Mutations in a minibinder against a Kutzneria albida GerMN domain-containing protein

The target was a GerMN domain-containing protein from Kutzneria albida DSM 43870, or possibly one domain of it. Its site comprised an exposed strand edge, a second strand rich in basic residues, and a loop mixing hydrophobic and acidic side chains.

Target sequence: MAEPIPCEQTREVTVEVGVYDPVRGLARTWPQDYSLSFDVTPHGDVVIRGDKAGLRGLATQLLALAESDVPPRFHFRIDDFMLELDRGSMPVRIEQRD

Starting 76-residue binder: MKIFLIIDRGIPYLLAAKSIEEAEKTFKKLDPDAEFEAREIDRDEAVKVVKENPGIYLIYKEEGQIQISILKGLNR

Backbone model:
Amino acid sequence: MAEPIPCEQTREVTVEVGVYDPVRGLARTWPQDYSLSFDVTPHGDVVIRGDKAGLRGLATQLLALAESDVPPRFHFRIDDFMLELDRGSMPVRIEQRD
Amino acid sequence: MKIFLIIDRGIPYLLAAKSIEEAEKTFKKLDPDAEFEAREIDRDEAVKVVKENPGIYLIYKEEGQIQISILKGLNR
């Protein structure tokens, strides 16, 4: 039985995200042994670089921030000094504006 | 910004703040009953602390909001 496969394939990804707490905010869990950095090119483009673990870590935090129990204007600020980004990375502010 | 090592009844935490006074105030807000010692450490020592204590909390305050990162290891 041969089935032609259409051009678009998708997969479902399941991640566990932090749950918002009024006192502790939204905790970010980062994986072991990852790379993640943000840069701006000479042309002004933002470049997000990471290995697979770093990219998954970032995606997890973005999904957590998008949950309905996160209050308006809650935000993250992450940087290399806080040990969340590679040395030399630009700091990043990520906010939920609703 | 400075990094502080906080030991609360034998449990280590990392906290980033402008001063030790801010660090202690922030930690006390999270746990009003805490009995802790705090000292400033540099980034190299903080790296070692994370490696020795996977899952340690890194705590800081950003525009009045407490932020918590859980560091299972270090980024590379």
């Amino acid at each position: 039985m041969a089935e032609p496969i259409p051009c678009e394939q998708t997969r479902e990804v399941t991640v566990e995200v932090g749950v918002y707490d009024p006192v502790r905010g939204l905790a970010r869990t980062w994986p072991q042994d990852y790379s993640l950095s943000f840069d701006v090119t000479p042309h002004g483009d933002v470049v997000i670089r990471g290995d697979k673990a770093g990219l998954r870590g970032l995606a997890t935090q973005l999904l957590a921030l998008a949950e309905s129990d996160v209050p308006p204007r809650f935000h993250f600020r992450i940087d290399d000094f806080m040990l969340e980004l590679d040395r030399g990375s630009m700091p990043v502010r990520i906010e939920q504006r609703d | 910004m400075k990094i502080f090592l906080i030991i609360d009844r034998g449990i280590p935490y990392l906290l980033a703040a402008k001063s030790i006074e801010e660090a202690e105030k922030t930690f006390k807000k999270l746990d009003p009953d805490a009995e802790f010692e705090a000292r400033e450490i540099d980034r190299d020592e903080a790296v070692k602390v994370v490696k020795e204590n996977p899952g340690i909390y890194l705590i800081y305050k950003e525009e009045g909001q407490i932020q918590i990162s859980i560091l299972k290891g270090l980024n590379r």

All structures and binding effects described here were computed, not measured. Each mutant was made from the template, meaning the best design so far, and its mutations were carried forward only where stated. Target residues are labelled as such; all others belong to the binder.

1. K2F+I68L changed a lysine that grazed target F81 and an isoleucine lying against target R24 and A27. The mutant was predicted to perform on par with the template. L68 lost target R24 but kept target A27 and the backbone hydrogen bond to target R28, suggesting that strand pairing tolerated either aliphatic side chain.

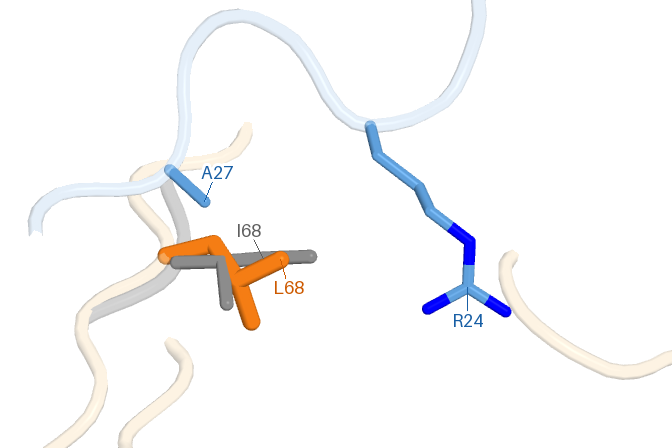
I68L beside target R24 and A27, with the old side chain gray, the new one orange and target residues blue. The close-ups each come from a single predicted structure, whose polar contacts are dashed; the text counts only contacts that most of the models share.

2. L58F replaced a strand leucine resting on target M82. The model indicated improved binding, and this mutant became the template. F58 reached both target M82 and L83, so the larger ring probably covered this hydrophobic patch more fully.

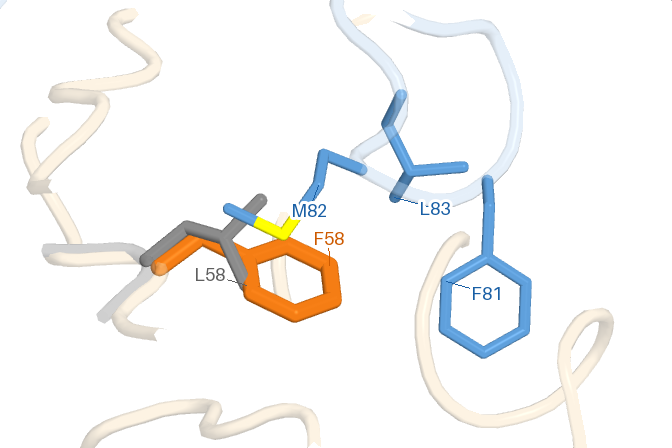
L58F with target F81, M82 and L83.

3. V50E+E63S altered a helix valine near target L83 and a loop glutamate that touched target H75 and paired with target R93. Were the binder to adopt both, a loss of binding would be expected. S63 gave up the salt bridge, while E50 put a charge against hydrophobic target L83; either could have been costly.

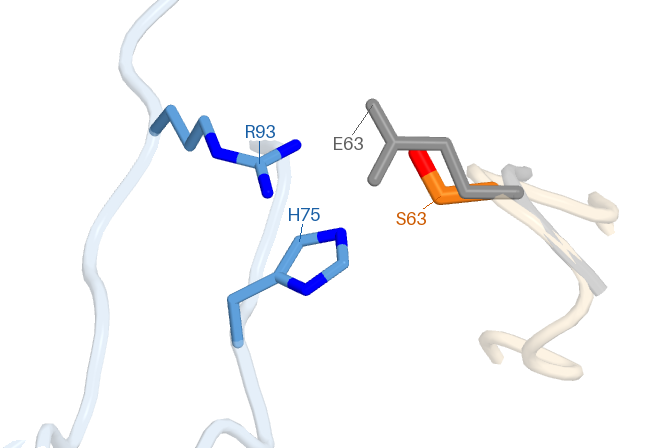
E63S with target H75 and R93.

4. Y60L replaced a strand tyrosine that lay on target M82 and hydrogen-bonded to the backbone of target R77. Predicted performance matched the template's. L60 still met target M82, and new bonds from E62 and Q67 to target R77 may have offset the missing hydroxyl.

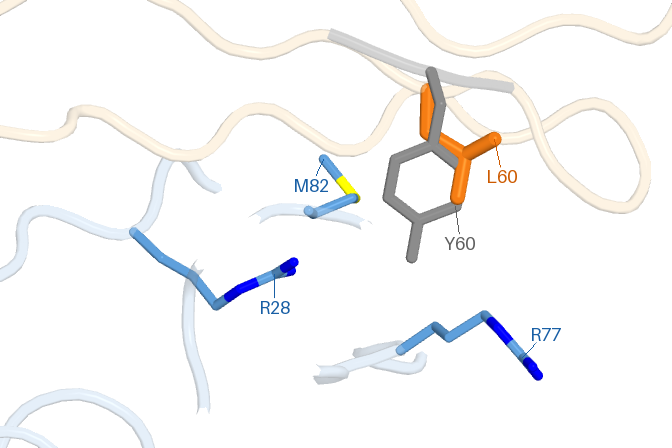
Y60L with target R28, R77 and M82.

5. R43V+Y57F changed a helix arginine contacting target D80, L83 and R87, and a tyrosine grazing target R24. Modelled binding was essentially unaltered. Both new residues made little contact, suggesting that the old contacts were dispensable or that relief of repulsion from target R87 balanced their loss.

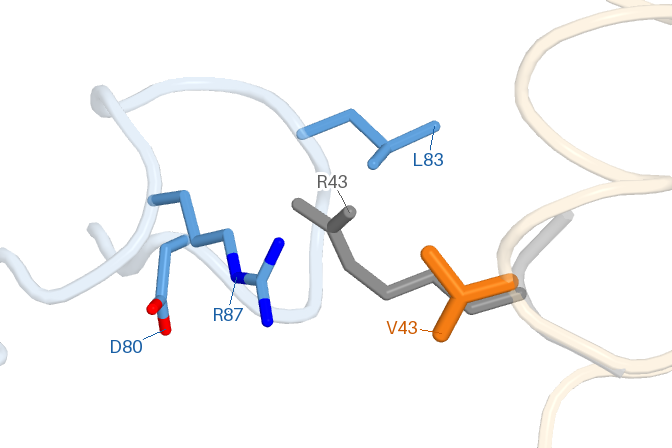
R43V with target D80, L83 and R87.

6. I59L+E62H+I68A altered strand residues: I59 grazed target M82, E62 touched target R77, and I68 covered target R24 and A27. Taking these on was predicted to weaken binding. H62 hydrogen-bonded to target H75, but A68 kept only its backbone pairing. Lost packing, or removal of an acid beside target R77, was a plausible cause.

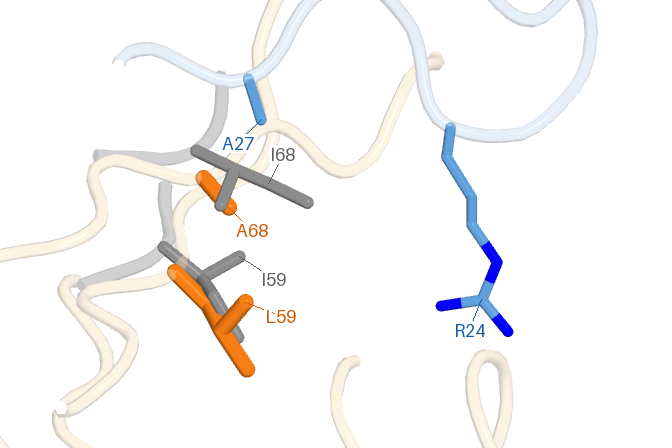
I68A and I59L with target R24 and A27.

7. I68P replaced the same isoleucine, whose backbone paired with target R28. The mutant performed far worse than the template in the prediction. P68 retained contact with target A27 and a backbone bond to target R28, but Y60 and S69 lost hydrogen bonds. Proline, rigid and lacking an amide hydrogen, probably distorted the pairing strand.

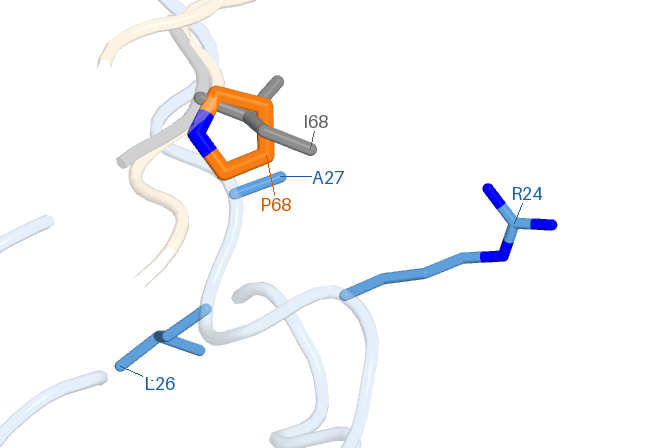
I68P with target R24, L26 and A27.

8. L30Y+F58V changed a helix leucine near target V23 and R24, and the phenylalanine covering target M82 and L83. The model returned about the same binding. V58 no longer reached target L83, while Y30 gained packing and a backbone hydrogen bond with target R24, so the effects may have cancelled.

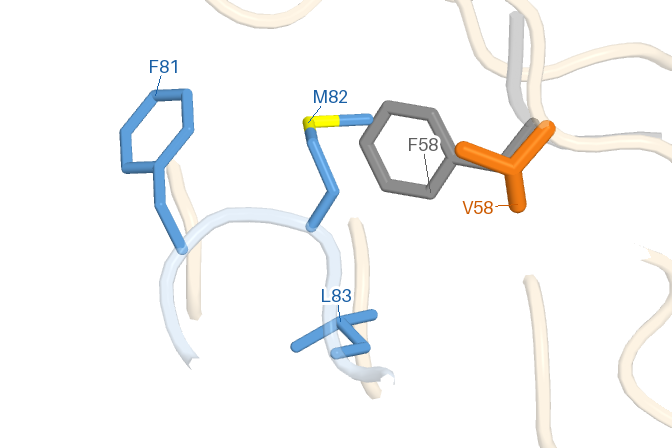
F58V with target F81, M82 and L83.

9. E62V+L74K replaced the glutamate against target R77 and a loop leucine against target L83. Adopting them was expected to leave binding much as it was. V62 lay against target H75 and R77, and K74 formed a salt bridge with target D86, perhaps only making up for the lost hydrophobic contact.

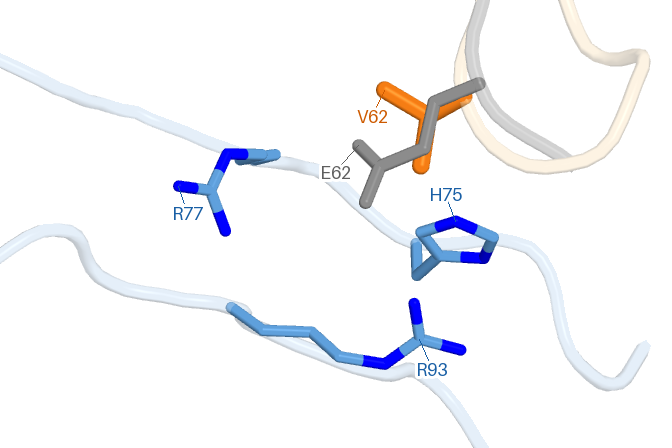
E62V with target H75, R77 and R93.

10. I70T altered a strand isoleucine that rested on target T29 and made backbone bonds to target R28 and W30. Predicted performance fell below the template's. T70 kept those contacts, but S69 lost its bonds to target W30 and E84, and L71 left target W30, suggesting an indirect cost through its neighbours.

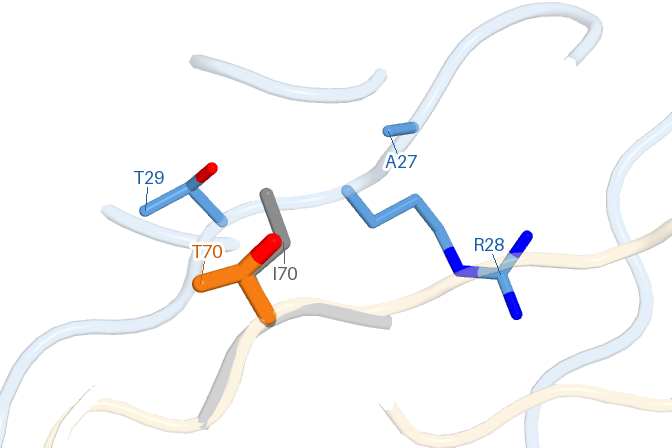
I70T with target A27, R28 and T29.

11. Y60R replaced the tyrosine touching target M82 and the backbone of target R77. Computed binding improved, and this mutant became the template. R60 stayed on target M82 and formed a salt bridge with target D79, which apparently outweighed the like charge of nearby target R77.

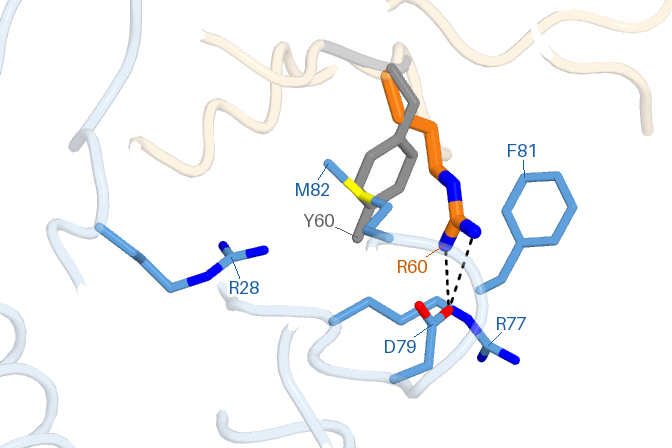
Y60R with target R28, R77, D79, F81 and M82.

12. G73Q added a side chain to a loop position skimming target P31 and Q32. With it, no real change in binding was predicted. Q73 leaned on target Q32 and made a backbone bond to target D33, contacts possibly too peripheral to matter.

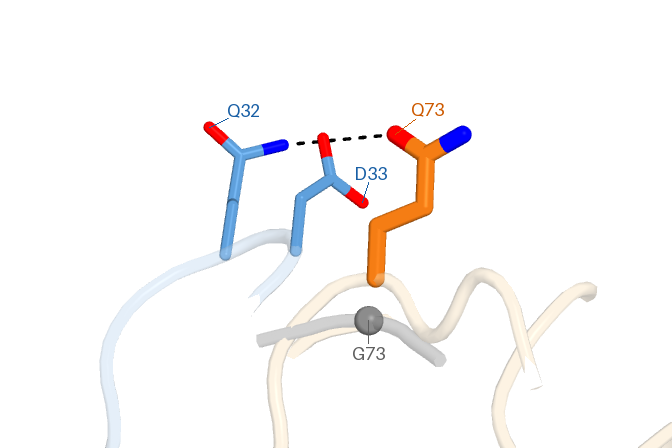
G73Q with target Q32 and D33.

13. A16V enlarged a strand alanine facing target F81. The mutant was predicted to perform worse than the template. V16 still touched target F81, so the contacts did not explain the result; crowding was one possibility.

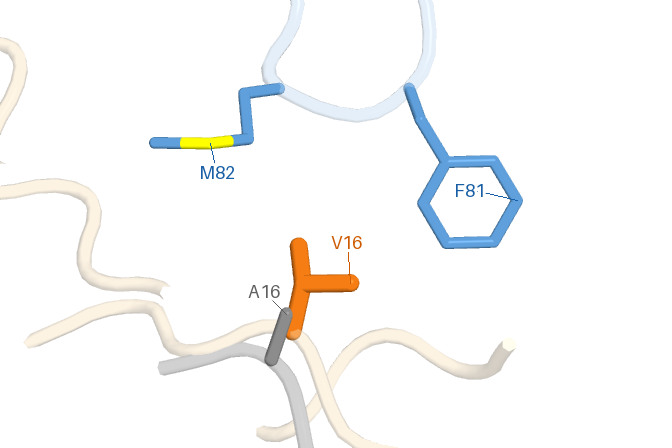
A16V with target F81 and M82.

14. E62G+I66Q changed the glutamate, by then salt-bridged to target R77, and a strand isoleucine against target R24. The model indicated impaired binding. G62 made no lasting contact and Q66 only brushed target R24. Either loss could have mattered, and glycine may also have loosened its strand.

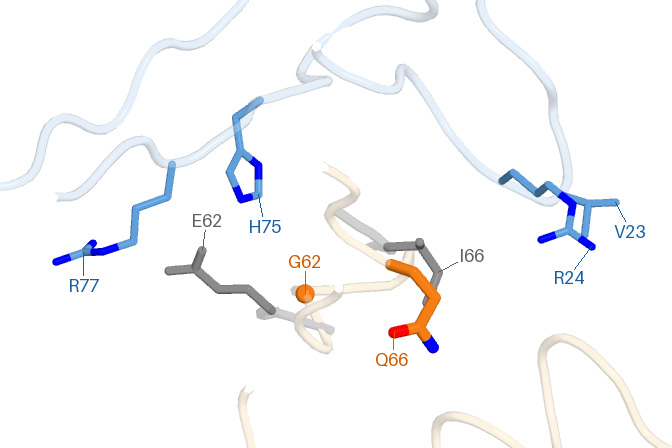
I66Q and E62G with target V23, R24, H75 and R77.

15. E21K+E62D altered a helix glutamate outside the interface and the glutamate paired with target R77. Adopting both was predicted to improve binding, and the mutant became the template. D62 kept that salt bridge, added another to target R93 and hydrogen-bonded to target H75. The shorter acid seemed to suit this basic patch, though its effect was not separated from that of K21, which made no steady contact.

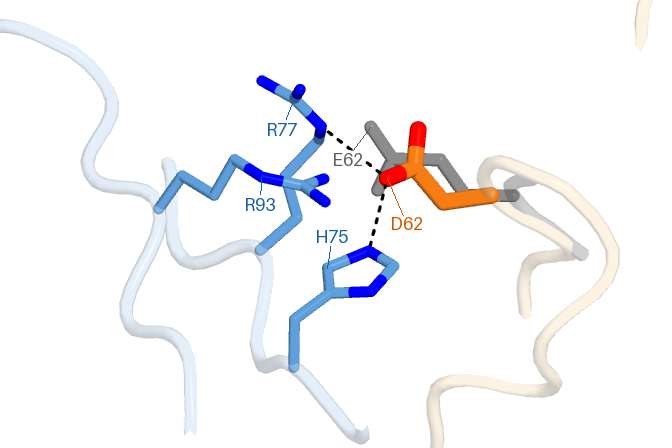
E62D with target H75, R77 and R93.

16. F58L+Q67F+R76K changed the ring on target M82 and L83, a strand glutamine hydrogen-bonded to target R28, H75 and R77, and the terminal arginine paired with target D86. Predicted performance was far below the template's. F67 lay against target F74, H75 and F76 without those hydrogen bonds, L58 lost target L83, and K76 lost the salt bridge. Each may have contributed.

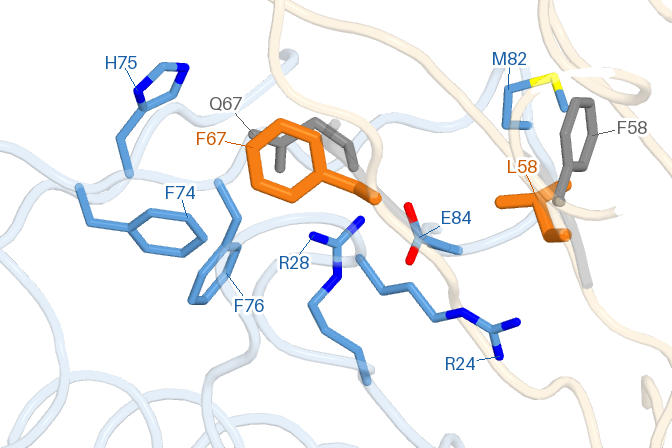
Q67F and F58L with target R28, F74, H75, F76, M82 and E84.

17. R60H+L71K+R76Y replaced the arginines paired with target D79 and D86, and a strand leucine near target W30, M82 and L83. Modelled binding was severely impaired. Both salt bridges vanished, and K71, although bonded to the backbone of target L83, brought charge into hydrophobic surroundings. These changes plausibly shared the cost.

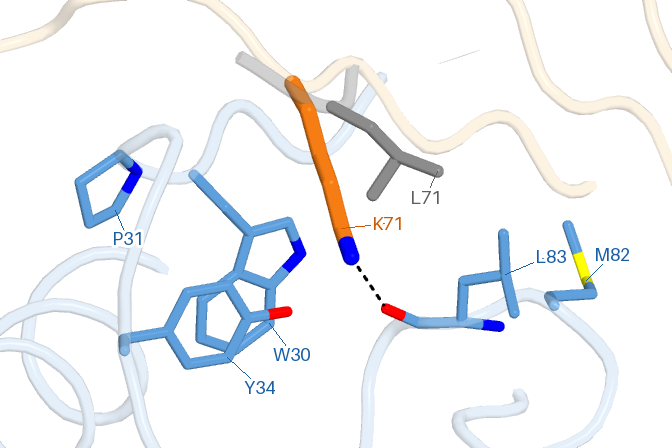
L71K with target W30, P31, Y34, M82 and L83.

18. K2N+R43H changed the lysine grazing target F81 and the arginine that bonded to the backbone of target D80 near target R87. Taking them on gave a predicted gain in binding, and the mutant became the template. N2 remained marginal, while H43 touched target F81 and L83 and bonded to the former's backbone. Since the R43V mutant had also removed the charge without benefit, these contacts seemed a likelier reason than reduced repulsion alone, though K2N could have contributed.

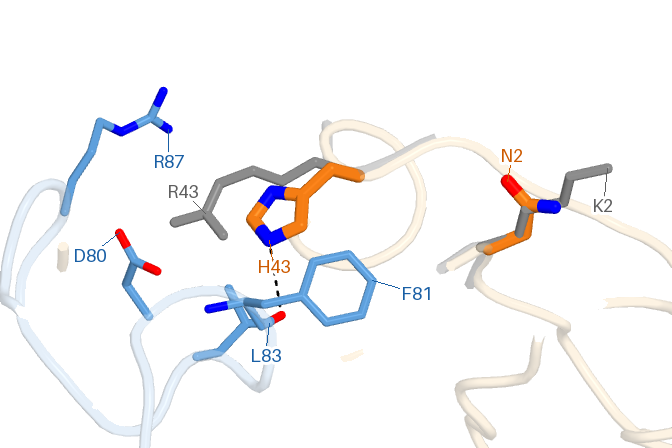
R43H and K2N with target D80, F81, L83 and R87.

19. I68L+I70Q+K72N altered the isoleucines lying along target R24, A27 and T29, and a loop lysine touching target T29 and Q32. The mutant was predicted to outperform the template and replaced it. Backbone pairing held, while Q70 hydrogen-bonded to target T29 and N72 to the backbone of target W30. These bonds probably reinforced the pairing, although no mutation was tested alone.

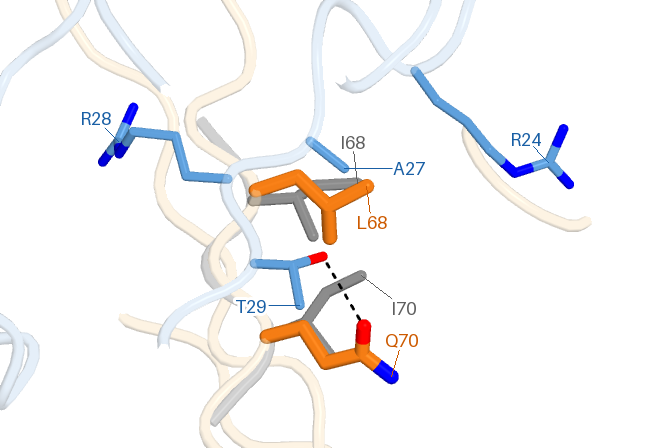
I70Q and I68L with target R24, A27, R28 and T29.

The best design overall was mutant 19, carrying K2N+E21K+R43H+L58F+Y60R+E62D+I68L+I70Q+K72N. It was predicted to bind far better than the starting binder, with a confidently modelled interface.

Final sequence: MNIFLIIDRGIPYLLAAKSIKEAEKTFKKLDPDAEFEAREIDHDEAVKVVKENPGIYFIRKDEGQIQLSQLNGLNR

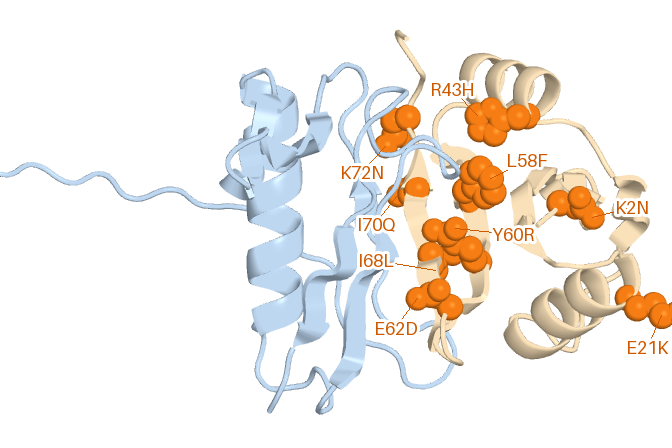
The final complex, with the target pale blue, the binder pale orange and side chains that differ from the start as orange spheres.

For this target, the predictions favoured a regular binder strand paired with target R28 and W30. It carried isoleucine or leucine at 68, and side chains able to hydrogen-bond at 67, 69, 70 and the adjoining 72. The hydrophobic patch of target F81, M82 and L83 was best met by phenylalanine at 58, histidine at 43 and a small residue at 16. Charges were favoured where they had partners: arginine at 60 and 76 for target D79 and D86, and acids at 62 and 63 for target R77 and R93.

The predictions disfavoured proline at 68 strongly, and also threonine at 70 and valine at 16. On the less direct evidence of combined mutations, they argued against alanine at 68, glycine at 62, phenylalanine at 67, and charges at 50 or 71 beside target L83.